# Substitutions in a minibinder against a Uma2 family endonuclease

The target, a Uma2 family endonuclease from Cyanophyceae (possibly one domain of it): MQSIIQNPDSVKLIVEVVSTNWRDDYYNKLRDYEEMGIEEYWILDYAALGARKFIGNPKQPTIFVCHLVDGEYQMTSFTGNSPIVSPTFPQFNLSAQEIFDLAL

The starting minibinder, 82 residues long: QPPRTHRLYVEVDGERIAEPEFDADDGRLTAFLYDGATAETLTKALRLAVRLHEAAKRLLAAGAPDRIRERLERLIAREFGR

Here is the predicted structure of the unmutated complex.
């Protein structure tokens, strides 16, 4: 974290892989990166650990993309075979399911 | 005593394009992508993120945290052709 704070303009995108401390990724890290001005932040909840209000009922593996618009993150969720949209990398062309399948 | 935080670097032609970081204290994997990163870099980073996370967690659970850096380096090298 300290290295990012020193040179935030050099970081294009941050990916956090969700672990058992999932609240940190959805609340604390999201707020911190938003305040630092990080243009794009991904939450990779491959184990479906987040709360149902984020990842649905029944819970399913989900990728969130947060894009900074006028100083505030706009969060979009992606599941299954829907193509993920990355504003920073518009040529990116994979779905959440394809990413999770490739990790196996 | 082995380090609690494992920070690795992905460089292409001398330019740092990505930096995976694993924190053994909370089992957190974070990947930072830099200006040299492309959509292909993002694809590779996402593919690796789950593998790196699972590999590091498995080594922690097996009582072998001293092997985490080597395992993560090998996985990164395999994906980026190193």
């Amino acid at each position: 974290m300290q290295s990012i704070i020193q040179n935030p303009d050099s970081v294009k995108l941050i990916v956090e892989v969700v672990s058992t401390n999932w609240r940190d990724d959805y609340y604390n890290k999201l707020r911190d990166y938003e305040e630092m001005g990080i243009e794009e932040y991904w939450i990779l909840d491959y184990a479906a650990l987040g709360a149902r209000k984020f990842i649905g009922n029944p819970k399913q593996p989900t990728i969130f993309v947060c894009h900074l618009v006028d100083g505030e993150y706009q969060m979009t969720s992606f599941t299954g075979n829907s193509p993920i949209v990355s504003p920073t990398f518009p040529q990116f062309n994979l779905s959440a399911q394809e990413i999770f399948d490739l990790a196996l | 005593q082995p380090p609690r935080t494992h920070r690795l670097y992905v460089e292409v032609d001398g330019e740092r394009i990505a930096e995976p970081e694993f924190d053994a204290d909370d089992g957190r994997l974070t990947a930072f992508l830099y200006d040299g990163a492309t959509a292909e870099t993002l694809t590779k980073a996402l593919r690796l993120a789950v593998r790196l996370h699972e590999a590091a967690k498995r080594l922690l659970a097996a009582g072998a945290p001293d092997r985490i850096r080597e395992r993560l380096e090998r996985l990164i090298a395999r994906e980026f052709g190193r």

The site had two parts. Binder strand 3 paired with the target backbone between K12 and V17, with binder R28 reaching the acidic target residues D24 and D25. Binder helix 1 covered a hydrophobic patch that included target W42, L44, F89, F92 and I99, and extended to target Y46 and A103.

All structures and changes in binding described here were computed, not measured. Each mutant was made from the current lead, the best design so far, which at first was the starting design.

## R7S

Binder R7, in strand 1, only grazed target M1. The R7S mutation was predicted to spare affinity. Serine made no lasting contact, suggesting that this peripheral position contributed little. The substitution was not kept.

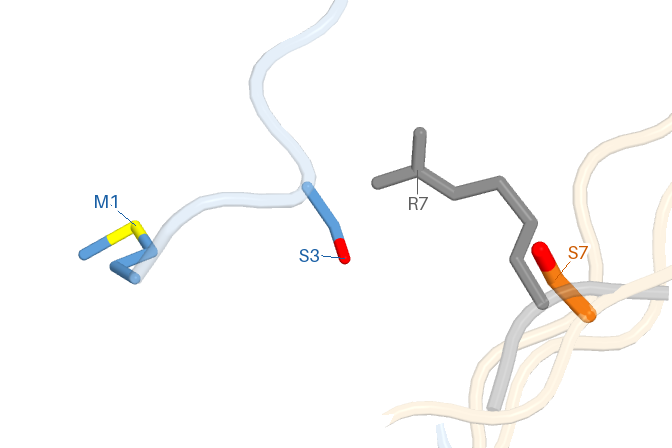
R7S near target M1 and S3, with the old side chain in gray, the new one in orange and target residues in blue. Here and below, any dashes link polar atoms that lie close in one sampled model; the text counts only contacts that most of the models share.

## Y34Q

Binder Y34, in strand 3, rested against target S10 and V11. Introduced into the binder, Y34Q gave a severely compromised predicted affinity and was discarded. Glutamine still met target S10 but lost V11, so the aromatic ring probably supplied a nonpolar surface that a flexible amide could not.

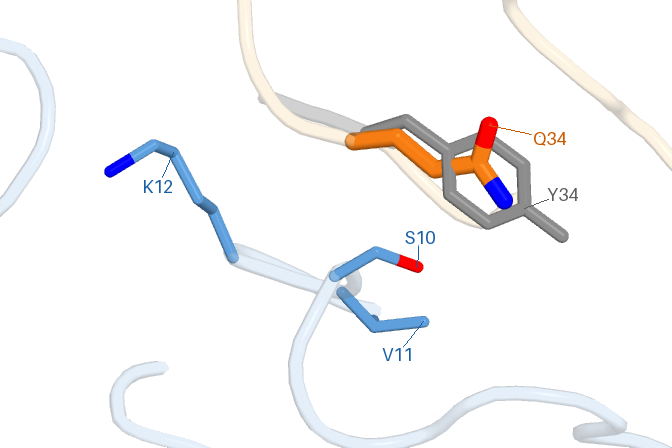
Y34Q beside target S10, V11 and K12.

## R51Y

Binder R51, in helix 1, hydrogen-bonded to the backbone of target L102 and A103 and leaned on A103. Relative to the current lead, R51Y was predicted to bind worse and was dropped. Tyrosine held no stable contact, perhaps because its rigid ring could not settle against this end of the target helix.

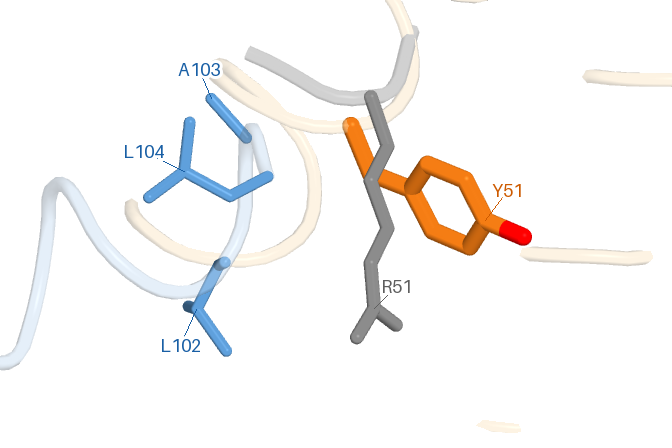
R51Y with target L102, A103 and L104.

## R51M

The same arginine, with its bonds to target L102 and A103, next became methionine. With R51M, modelled binding stayed put, as did the lead. Methionine gave up the hydrogen bonds but still touched target A103, suggesting that nonpolar contact was enough here.

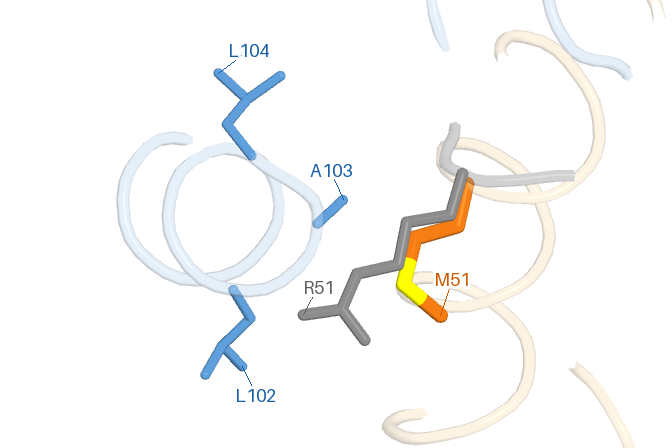
R51M with target L102, A103 and L104.

## R28H

Binder R28 formed salt bridges with target D24 and D25, but also lay against the positively charged target K29. The R28H substitution was neutral for predicted affinity and was not retained. Histidine touched target D24 and hydrogen-bonded to D25. Relief of charge repulsion may have offset the lost salt bridges.

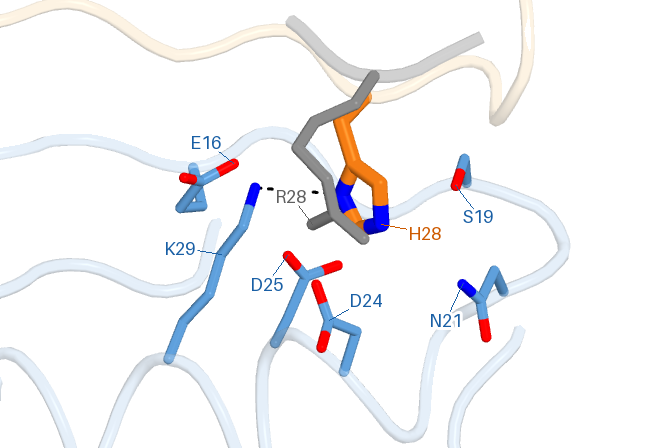
R28H among target E16, D24, D25 and K29.

## Y34L, L42I, A49K and E54M

Binder Y34 contacted target S10 and V11. In helix 1, L42 sat against target L13, W42, F89 and F92, A49 skimmed target V17 and L44, and E54 hydrogen-bonded to target Y46. Together, Y34L, L42I, A49K and E54M appeared highly detrimental to computed binding and were rejected. The mutant could not be placed reliably on the target. Losing the tyrosine ring or putting lysine near hydrophobic residues might have been responsible, but neither was isolated here.

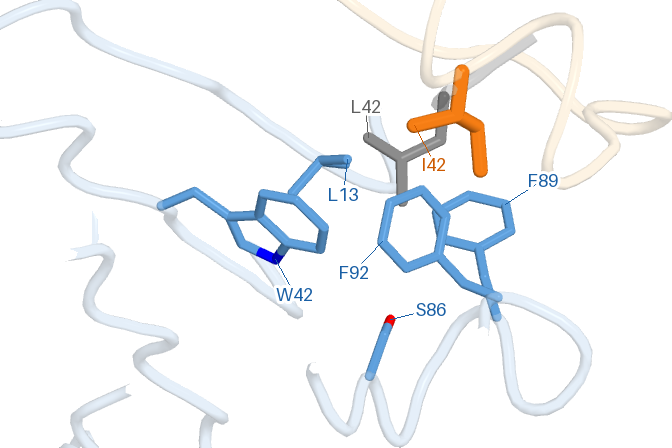
L42I with target L13, W42, F89 and F92.

## R28F, A31E, L33F and A39F

Binder R28 paired with target D24 and D25, while A31 made backbone hydrogen bonds with target V15, and L33 with target K12 and L13. Binder A39, in helix 1, touched target Q91 and F92. Combining R28F, A31E, L33F and A39F was predicted to compromise affinity greatly, so the lead stood. No trustworthy bound arrangement emerged. Added bulk and altered charge may have disturbed the strand pairing.

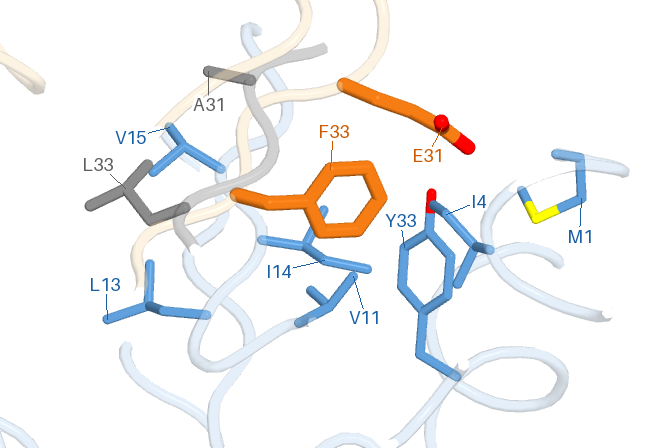
L33F and A31E, overlaid on the earlier design's pose, near target V11, L13, I14 and V15.

## V50I

Binder V50, in helix 1, touched target Y46 and A103. Introducing V50I gave an improved predicted affinity, and this mutant became the current lead. Isoleucine kept both contacts and also reached target L44, F100 and L104. Its extra carbon probably filled spare room in the hydrophobic patch.

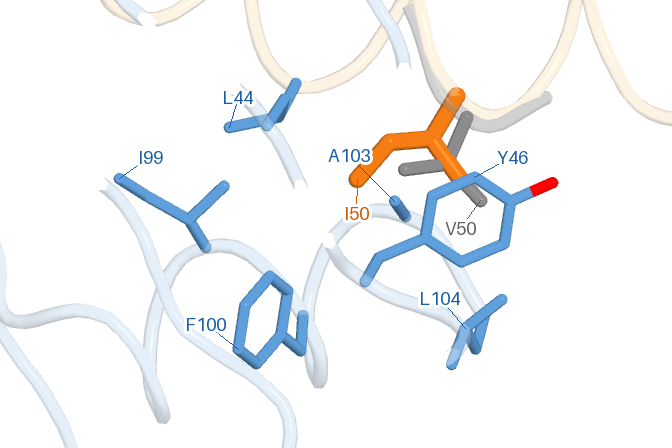
V50I among target L44, Y46, F100, A103 and L104.

## R51V

In the new lead, binder R51 still bonded to the backbone of target L102 and A103. Relative to that lead, R51V was expected to bind about the same and was not adopted. Like methionine, valine preserved the contact with target A103, again suggesting that the hydrogen bonds were dispensable.

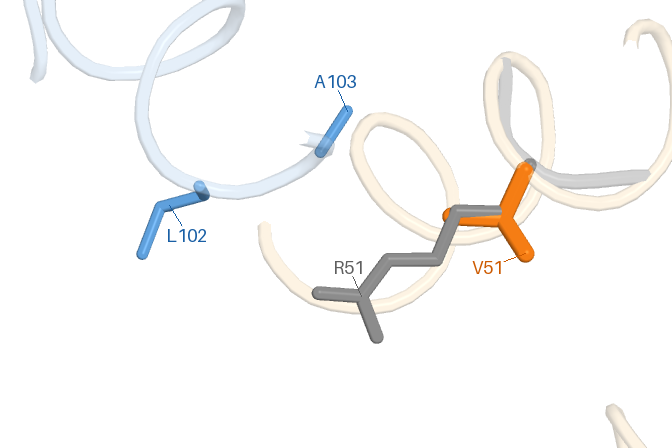
R51V beside target L102 and A103.

## L42I

Binder L42 nestled among target L13, W42, F89 and F92. When L42I was made alone, predicted binding held level, and leucine stayed. Isoleucine retained only target F89 and F92, which apparently sufficed. This substitution by itself was therefore unlikely to explain the earlier combined mutant's loss.

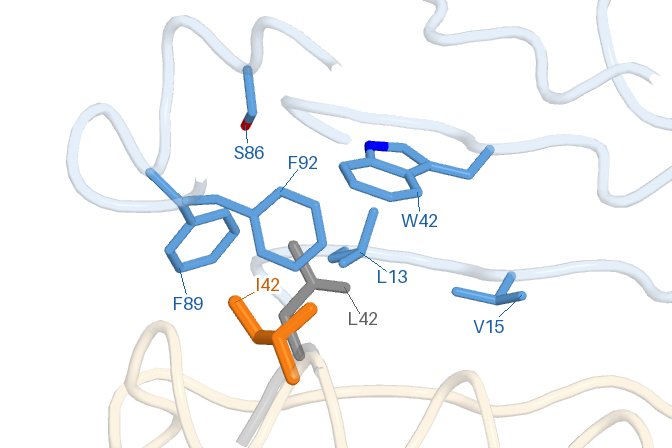
L42I among target L13, W42, F89 and F92.

## L46K

Binder L46, in helix 1, faced target V15, W42, L44, F92 and I99. The L46K substitution sharply reduced predicted affinity and was discarded. There was no dependable model of the complex, but the likely problem was burying a charge among hydrophobic side chains that could not replace its surrounding water.

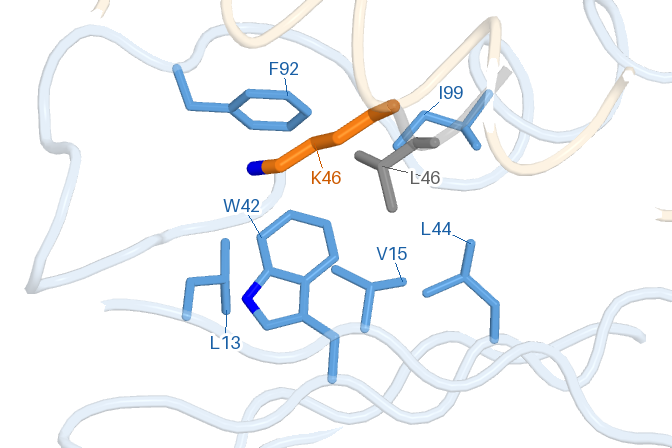
L46K with target V15, W42, L44, F92 and I99.

## L42M

Binder L42, against target L13, W42, F89 and F92, was changed to methionine. L42M appeared inconsequential for modelled binding and was not carried forward. Methionine reached the same residues, presumably because its flexible nonpolar chain adapted to the same space.

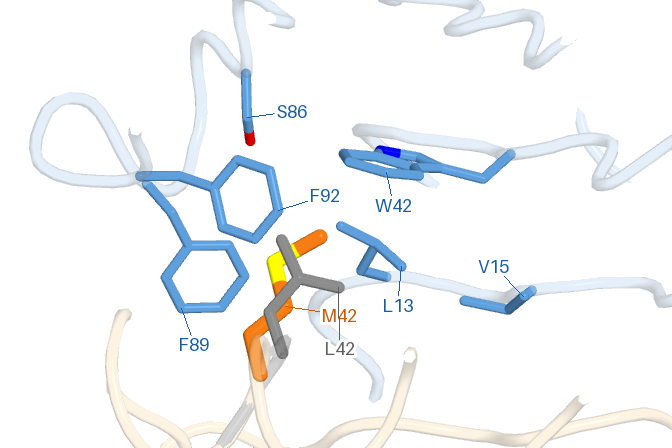
L42M among target L13, W42, F89 and F92.

## E19Q, D26N, T30Q and I50P

Binder E19, in strand 2, had no persistent contact, and loop residue D26 brushed target S19. Binder T30 hydrogen-bonded to target E16, and I50 occupied the patch around target L44 and F100. Together, E19Q, D26N, T30Q and I50P were predicted to spare affinity, leaving the lead unchanged.

Binder Q30 hydrogen-bonded to target Y33 instead, while P50 kept target L44, Y46 and A103 but lost F100 and L104. Proline usually strains a helix, so gains and losses may have cancelled.

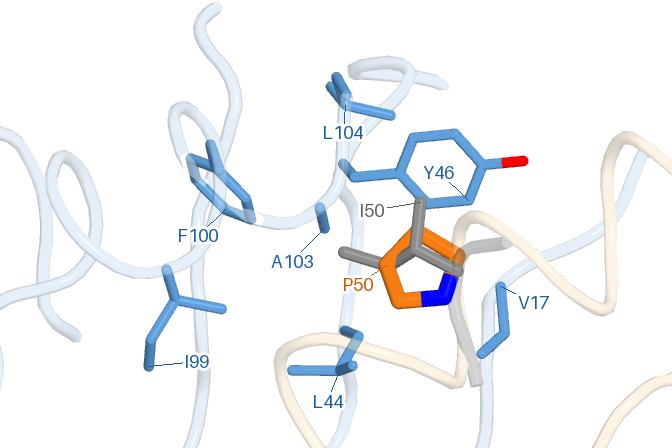
I50P with target L44, Y46, F100, A103 and L104.

## P20A

Binder P20, in strand 2, made no sustained contact with the target. Introduced into the binder, P20A improved computed affinity and joined V50I in the current lead. Alanine made no lasting contact either. Elsewhere, binder L33 gained target F89 while binder R51 lost its hydrogen bonds, so the contacts offered no clear explanation. Removing proline may have let the binder's sheet adopt a more regular shape.

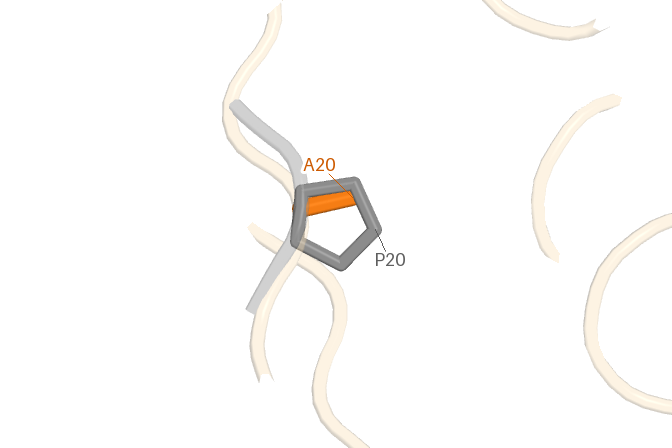
P20A, with no target residue close enough to be drawn.

## E21L, A31V, F32Y and L46Y

Binder E21, in strand 2, lay off the interface. Binder A31 paired with target V15, F32 touched target I14, and L46 faced the hydrophobic patch. Relative to the current lead, the E21L, A31V, F32Y and L46Y mutant was predicted to bind worse and was dropped.

Binder V31 kept the backbone pairing and Y32 added target I5, but binder Y46 lost target L44. A large ring with a hydroxyl may have suited the patch poorly, although no single substitution could be blamed.

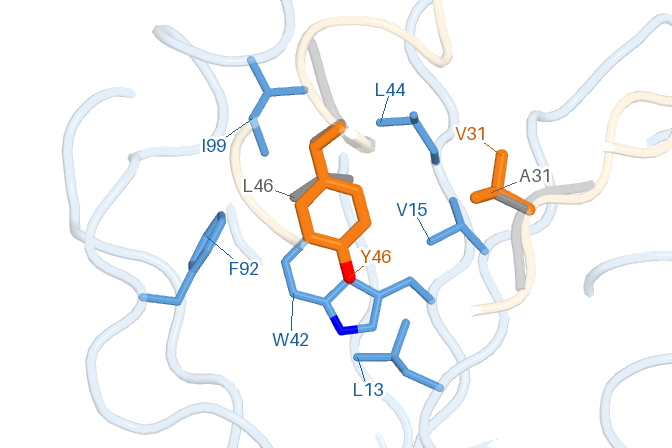
L46Y and A31V with target V15, W42, L44, F92 and I99.

## E19K, L42F, H53G and E54D

Binder E19 had no regular partner, and L42 met target L13, W42, F89 and F92. In helix 1, H53 and E54 both hydrogen-bonded to target Y46, with H53 also touching target V17. With E19K, L42F, H53G and E54D, predicted binding stayed put, and none was kept.

Binder F42 retained leucine's partners and D54 still bonded to target Y46, while G53 lost contact. Either the histidine was dispensable or gains elsewhere, including a backbone hydrogen bond from binder D26 to target S19, compensated.

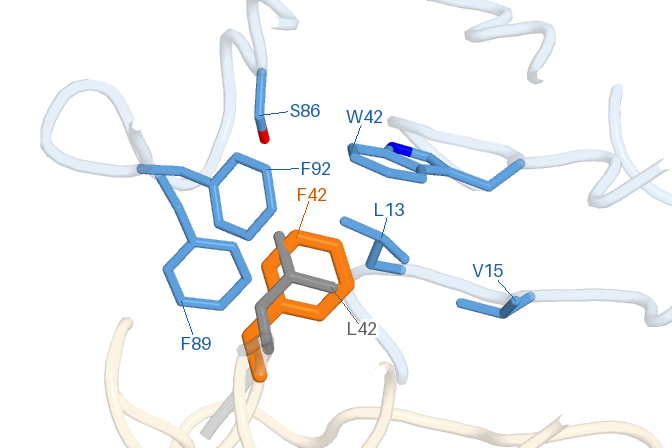
L42F among target L13, W42, F89 and F92.

## D35E

Binder D35, in the loop after strand 3, hydrogen-bonded to target S10. The D35E substitution was neutral for predicted affinity, and the lead stood. Glutamate preserved the bond, which joined the two backbones and so probably depended little on side-chain length.

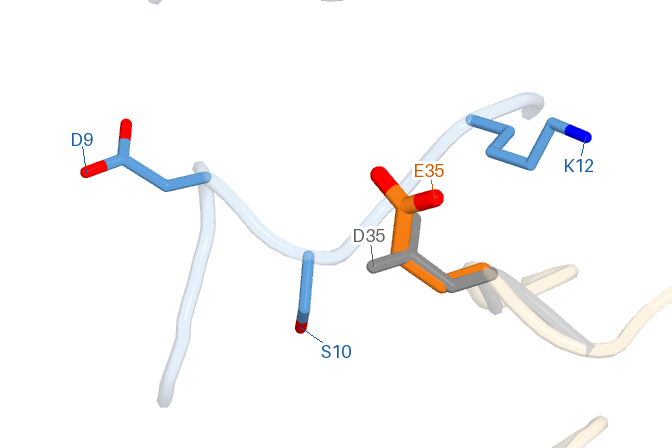
D35E near target D9, S10 and K12.

## E21R, A31I, D35E and L46A

Binder E21 had no stable contact, A31 and D35 bonded to the backbone of target V15 and S10 respectively, and L46 touched target V15, W42, L44, F92 and I99. Together, E21R, A31I, D35E and L46A appeared beneficial to predicted binding, and all entered the current lead.

Binder R21 remained off the interface, I31 and E35 kept their backbone bonds, and A46 reached only target F92 and I99. These contacts did not explain the gain. A larger residue at binder position 31 may have complemented a smaller one at 46, but only D35E had been tested alone, without effect.

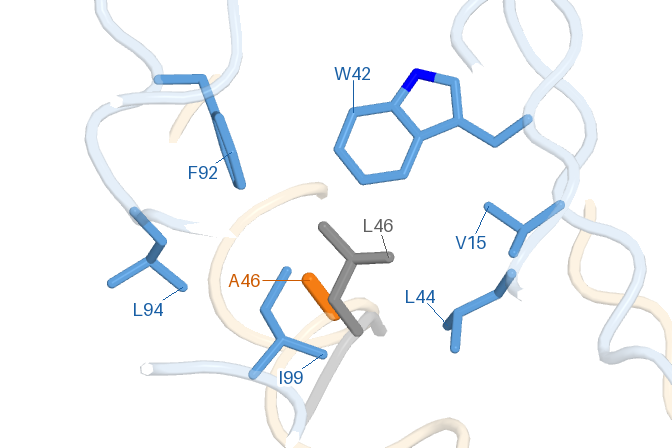
L46A with target V15, W42, L44, F92 and I99.

## D26R, A46G, I50V and R82Q

Binder D26 grazed target S19, A46 touched target F92 and I99, and I50 met target L44, Y46, I99, F100 and A103. The binder's terminal R82 had no lasting contact. Combining D26R, A46G, I50V and R82Q was predicted to spare affinity, and the lead was retained.

Binder G46 scarcely reached target I99, and V50 kept only target Y46 and A103. The contacts left this tolerance unexplained, though isoleucine's earlier advantage may have depended on its neighbours.

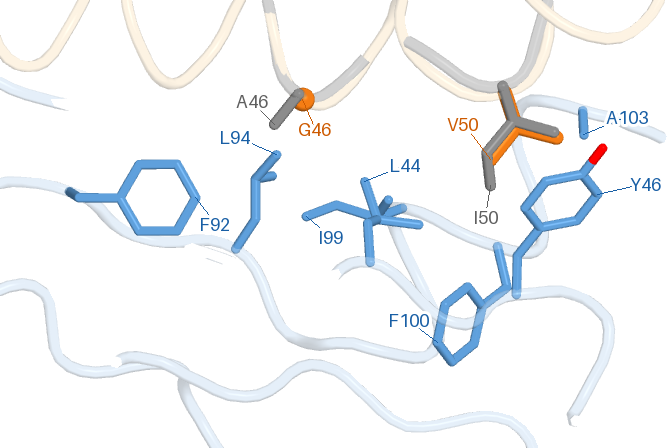
I50V and A46G with target L44, Y46, F92, I99 and A103.

## The final design and what the target wants

The best design carried P20A, E21R, A31I, D35E, L46A and V50I, and was predicted to bind far better than the start.

Its sequence: QPPRTHRLYVEVDGERIAEARFDADDGRLTIFLYEGATAETLTKAARLAIRLHEAAKRLLAAGAPDRIRERLERLIAREFGR

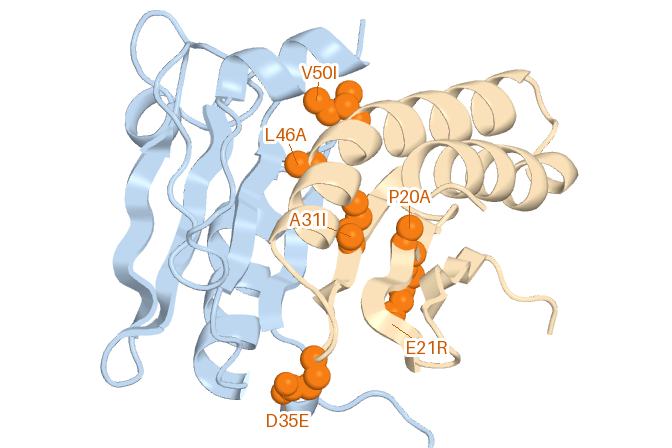
The final complex, with the target in pale blue, the binder in pale orange and side chains that differ from the start as orange spheres.

The predictions favored a binder that paired with the target's strand through the backbone of binder positions 29, 31, 33 and 35. Along that edge, they preferred tyrosine to glutamine at binder position 34, against target V11, and accepted arginine or histidine at 28, beside target D24 and D25.

On binder helix 1, they favored a nonpolar face. Position 42 accepted leucine, isoleucine, methionine and, in combination, phenylalanine. Isoleucine beat valine at 50 when tested alone, and alanine served at 46 alongside I31. Position 51 tolerated side chains that kept contact with target A103, while an acidic residue at 54 maintained a hydrogen bond to target Y46. Away from the interface, alanine was preferred to proline at binder position 20.

The predictions argued against lysine at binder position 46, glutamine at 34 and tyrosine at 51. Less certainly, because they appeared only in combinations, tyrosine at 46 and charges at 31 or 49 were also best avoided.